The binder covers an exposed β-strand at the start of the target chain, the loop that follows it and a neighbouring patch of sheet. The target is a stonustoxin subunit beta-like protein from Euteleosteomorpha, possibly a single domain of it, and the binder is a 70-residue miniprotein. All structures and changes in binding here come from computation, not measurement.

Target sequence: MLMKLYFFLPSDAHELILDPNTAHKNLCLSEENRKVTWGEEKQSYRRHPERFDQCPQVLCEQSLDGCCYWEVEVTEPFNIGVTYKPTRRSGDVDDCKLGCNDKSWSLICSDEGCYTLHCSQRVNVSSLCQRSSRVGVYLDWPAGSLSFYRVLSSNWVHLHTFRTTFSEPLYPAVELRTHSSALFC

Starting design: SKKKRKKILKAMKKAIEKELKKIQKEYPGYSKVGSIDYQESGPNVLDANVTFADSGYKAFLRAEAEVDDN

The binder's third strand pairs with the target's, joining binder F60, R62, E64 and E66 to target F8, Y6, K4 and L2 through backbone hydrogen bonds. Its helix lies along target M1, M3, L5, F7 and L9. Mutations always refer to the binder, and each variant is compared with the working design, the best so far.

## Variant 1: R62F+A63P

Under R62F+A63P, the interface is predicted to become much weaker, with no reliable bound model. Binder R62 pairs with target Y6 and hydrogen-bonds to H158, while A63 only grazes target M3, K4 and L5. Proline lacks an amide hydrogen and fits poorly within a strand, so it may disrupt the pairing, though phenylalanine could also contribute.

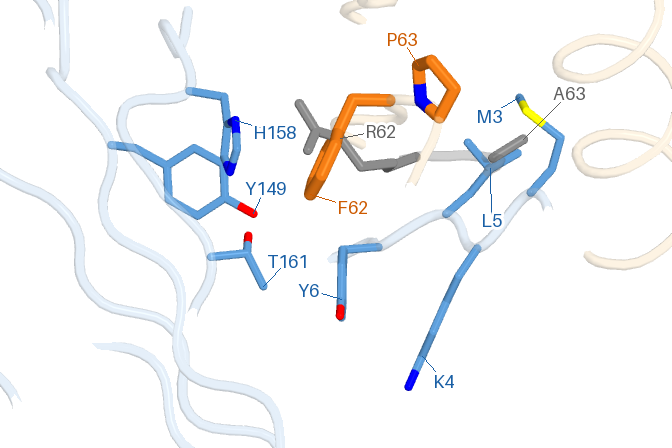
R62F+A63P near target Y6 and H158, with old side chains in gray, new ones in orange and target residues in blue. Only one of the repeated predictions is pictured each time, with dashes for its possible hydrogen bonds; the discussion ignores those that don't recur across predictions.

## Variant 2: E19S+F60S

E19S+F60S is expected to make a far poorer binder, again without a dependable placement. Binder E19 rests against target L5 and F7, and F60 sits among target F8, Y149 and W156. Serine is too small to fill either site, and losing the aromatic contact is a plausible cause.

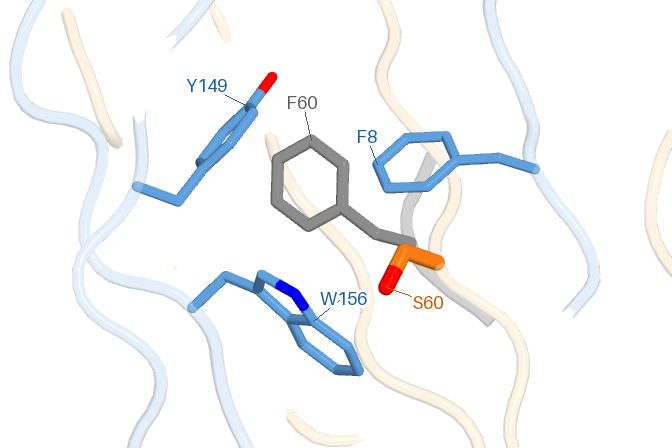
F60S beside target F8, Y149 and W156.

## Variant 3: I8Q+Y57F

I8Q+Y57F is likely detrimental to binding, and the modelled complex is uncertain. Binder I8 offers target M1 a nonpolar surface that glutamine may imitate poorly. Y57, which only brushes target S11, loses its hydroxyl. Either change could be responsible.

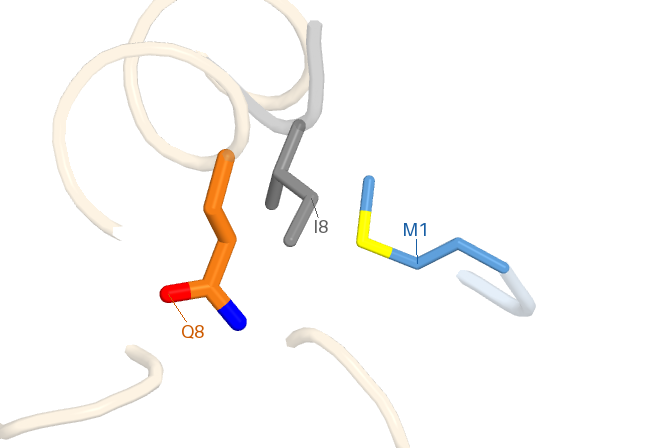
I8Q beside target M1.

## Variant 4: Y27V+D47H

Under Y27V+D47H, the computed interface becomes much weaker, and no trustworthy arrangement emerges. Binder Y27 covers target L9 from a loop, where valine may lack the reach. D47 lies just within range of target H158, and histidine brings a ring there in place of a negative charge. The starting design remains the working design.

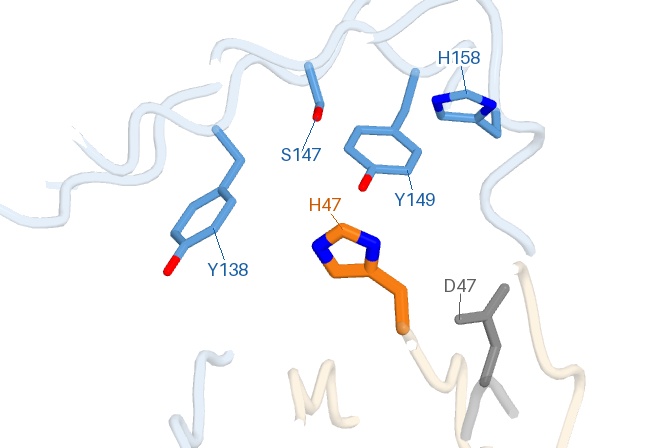
D47H near target Y138, S147, Y149 and H158.

## Variant 5: E19Q+Y57K

E19Q+Y57K makes a better binder in the prediction. Binder Q19 keeps the contact with target L5 and F7 without placing a charge beside these nonpolar residues. K57 settles against target S11, which tyrosine hardly reached, and forms a salt bridge with D12. Nearby, binder Y30 gains a hydrogen bond to target D12, and K58 a backbone hydrogen bond to S11. Both mutations plausibly help, and both enter the working design.

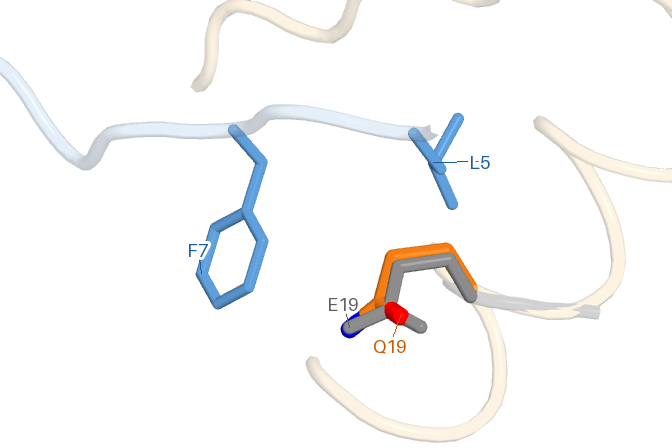
E19Q beside target L5 and F7.

## Variant 6: A11Y+R62M

A11Y+R62M is likely neutral for binding. Binder Y11 touches target M1, as alanine does. M62 retains the backbone pairing and lies against target Y6 and H158, but the hydrogen bond to H158 disappears, as does the contact of binder E64 with Y6. A long, flexible side chain may be enough at 62, unless tyrosine offsets a loss. Neither mutation is kept.

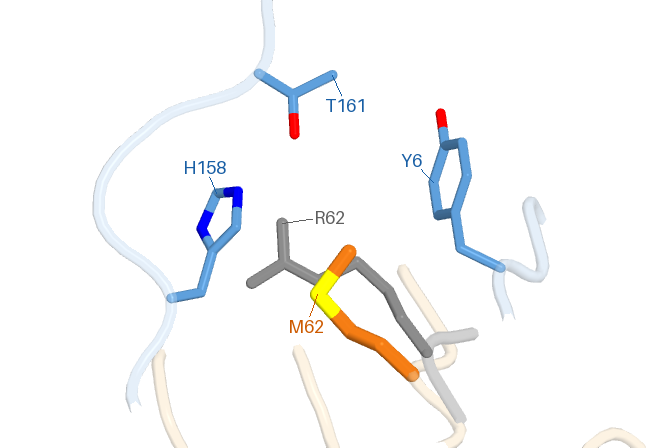
R62M beside target Y6, H158 and T161.

## Variant 7: E64K+E66N

Under E64K+E66N, the interface is expected to weaken. The backbone pairing holds, but binder position 64 loses target Y6 and its salt bridge with R163, and position 66 loses its side-chain contact with target L2. Binder N49 and R62 also lose their hydrogen bonds to target W156 and H158. Lysine near the positive R163 is a likely liability.

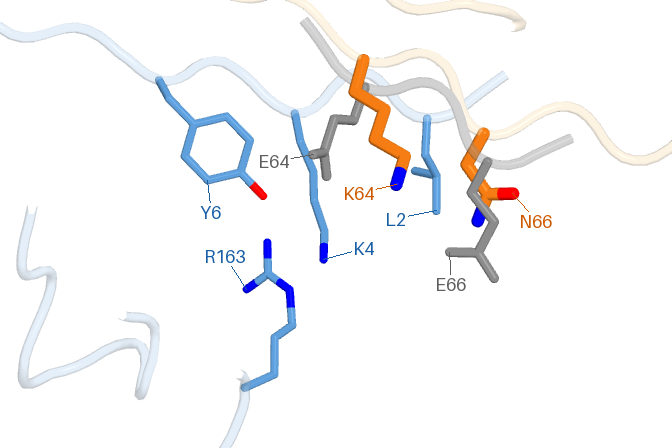
E64K+E66N near target L2, K4, Y6 and R163.

## Variant 8: N49Y+E64K

N49Y+E64K yields a far poorer predicted binder. Binder N49 touches target N155 and hydrogen-bonds to the W156 backbone, whereas Y49 leans on W156 and bonds to Y149. K64 again forfeits target Y6 and R163. Despite some new contacts, binder F60 leaves target F8, and the hydrogen bonds to target S11 and D12 break. The larger ring may push the binder out of position.

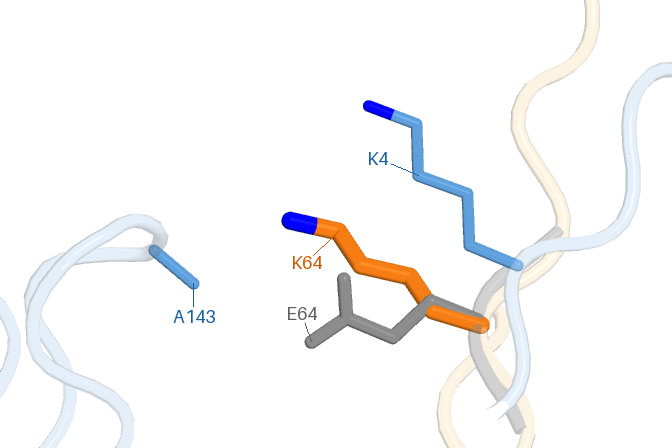
E64K near target K4 and A143, with the old binder laid onto the new pose.

## Variant 9: Y30F+K58P

Y30F+K58P is likely very detrimental to binding. Binder F30 keeps target L9 and adds P10, but has no hydroxyl for D12. P58 meets target P10, Y69 and W156, but loses the backbone hydrogen bond to S11. Binder K57 leaves S11, and N49 trades target N155 and W156 for Y149. The new contacts, including a salt bridge from binder D47 to target R163, apparently cannot replace the polar anchoring at the target's loop.

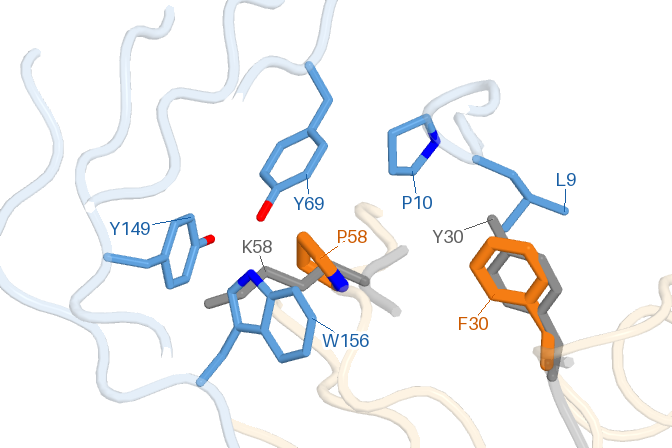
Y30F+K58P near target L9, P10, Y69 and W156, with the old binder laid onto the new pose.

## Variant 10: E64L+E66F

Under E64L+E66F, the modelled interface becomes weaker. Binder L64 preserves the contact with target Y6, F66 spreads over target L2 and K4, and both keep their backbone pairing. The salt bridge with target R163 is gone, however, suggesting that this positive patch prefers acidic partners to extra hydrophobic surface.

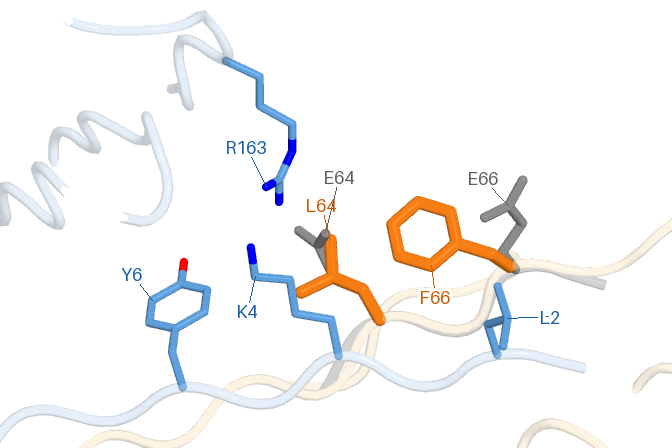
E64L+E66F near target L2, K4, Y6 and R163.

## Variant 11: Y27R+V45A

Y27R+V45A is predicted to make a far better binder. Binder R27 lies against target L9, as tyrosine did, while position 45 has no lasting target contact before or after. Binder A15 loses its contact with target M3. These contacts do not explain the gain. Arginine might suit the nearby acidic target D12, although no salt bridge appears, or alanine might benefit the binder's fold. Both mutations join the working design.

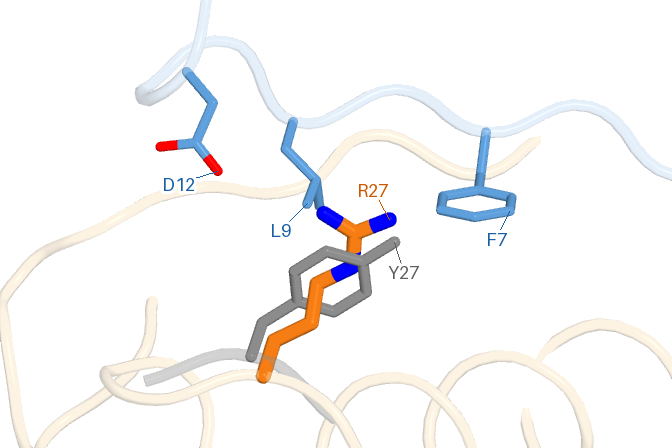
Y27R near target F7, L9 and D12.

## Variant 12: A15G+I16K

A15G+I16K is likely highly detrimental to binding. Binder A15 and I16 only skim target L5. Afterwards G15 grazes target M3 and L5, and K16 has no stable contact. Binder Q19 also loses L5, and N49 its hydrogen bond to target W156. Glycine tends to destabilize helices and lysine replaces a hydrophobic residue, so the helix may be less well seated.

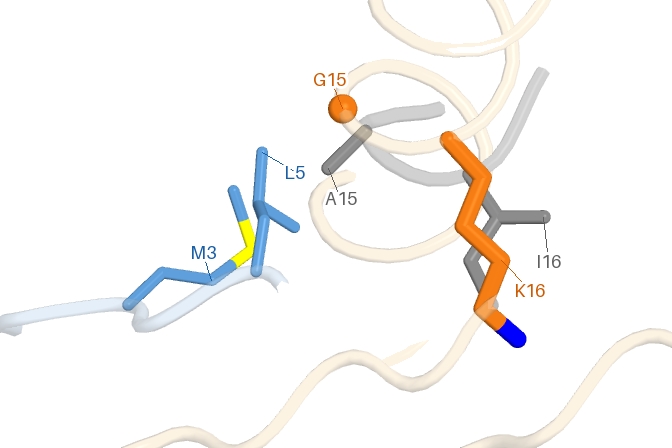
A15G+I16K near target M3 and L5.

## Variant 13: M12Q+E66N

Under M12Q+E66N, the interface is expected to become neither stronger nor weaker. Binder Q12, similar to methionine in length, still rests on target M3. N66 keeps the backbone pairing with target L2 but loses the salt bridge that E66 makes with K4 in the working design. That bridge seems dispensable, pointing toward E64K as the main problem in variant 7. Neither mutation is kept.

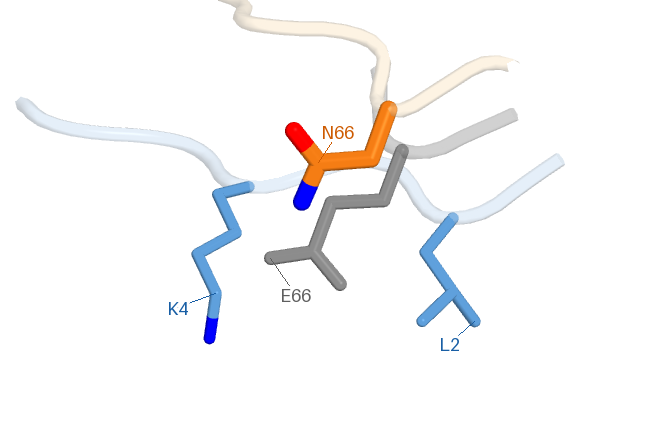
E66N beside target L2 and K4.

## Variant 14: M12L+Q39D

M12L+Q39D gives a poorer predicted binder. Binder L12 still meets target M3, but A65 no longer does. Position 39 stays out of regular contact with the target. Branched leucine may fit less comfortably than methionine, or aspartate may unsettle the binder's first strand, and the contacts cannot distinguish these explanations.

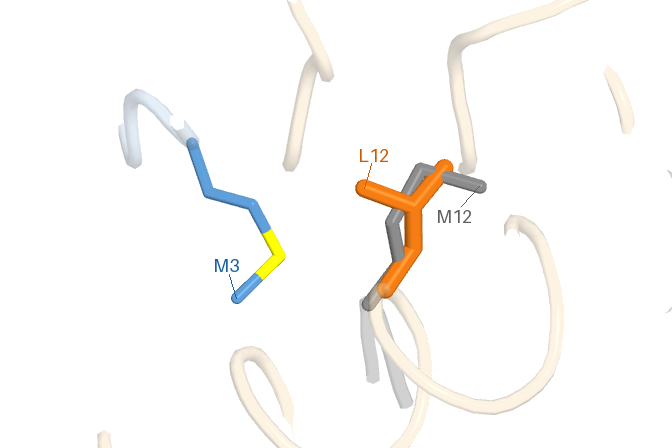
M12L beside target M3.

## Variant 15: E64L+A65L

E64L+A65L is likely detrimental to binding. Binder L65 touches target M1 and M3, just as alanine does. L64 keeps its backbone pairing and target Y6 but gives up the salt bridge with R163. Every variant that replaces E64 fares worse, which implicates that bridge, although none changes E64 alone.

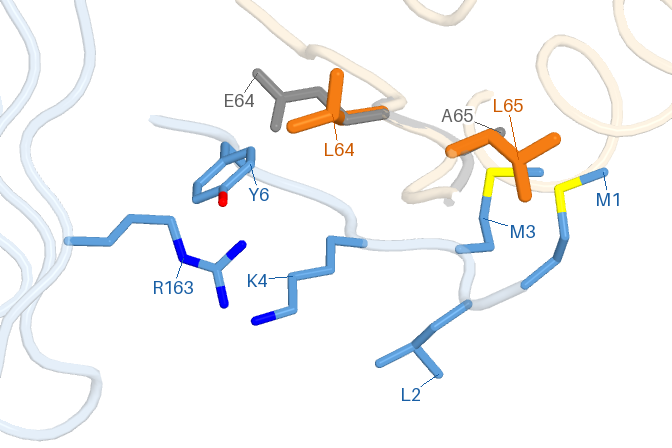
E64L+A65L near target M1, M3, K4, Y6 and R163.

## What the predictions favor

The best design overall is variant 11, carrying E19Q+Y27R+V45A+Y57K. Its modelled interface is confident, and it is predicted to bind far better than the starting design.

Final design: SKKKRKKILKAMKKAIEKQLKKIQKERPGYSKVGSIDYQESGPNALDANVTFADSGKKAFLRAEAEVDDN

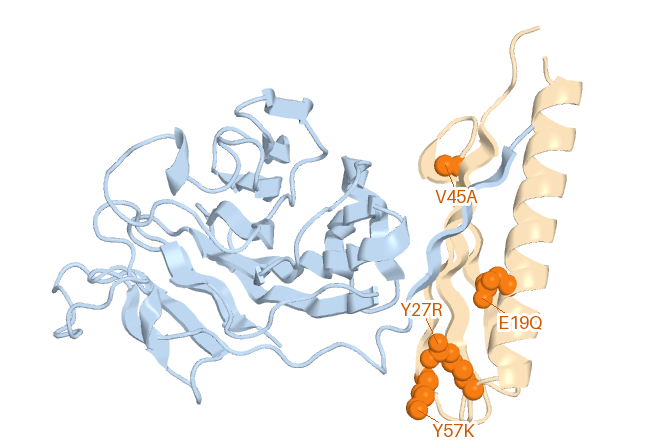
The final complex, with the target in pale blue, the binder in pale orange and side chains that differ from the start as orange spheres.

Because mutations come in pairs, individual preferences are inferences. The predictions favor an intact binder strand paired with target L2 through F8. It needs an aromatic residue at 60 for target F8, Y149 and W156, a long side chain such as arginine or methionine at 62, and glutamate at 64 for target R163. Position 66 appears to tolerate asparagine.

Along the target's nonpolar face, they favor binder I8 against M1, methionine or glutamine at 12 against M3, neutral Q19 against L5 and F7, and I23 and a long side chain such as R27 against L9. Polar anchors complete the site, with binder Y30, K57 and K58 at target S11 and D12, and binder N49 at the target W156 backbone. The changes to avoid are proline in the pairing strand, glycine or lysine at helix positions 15 and 16 respectively, a small residue at 60, a bulky one at 49, and loss of the negative charge at 64.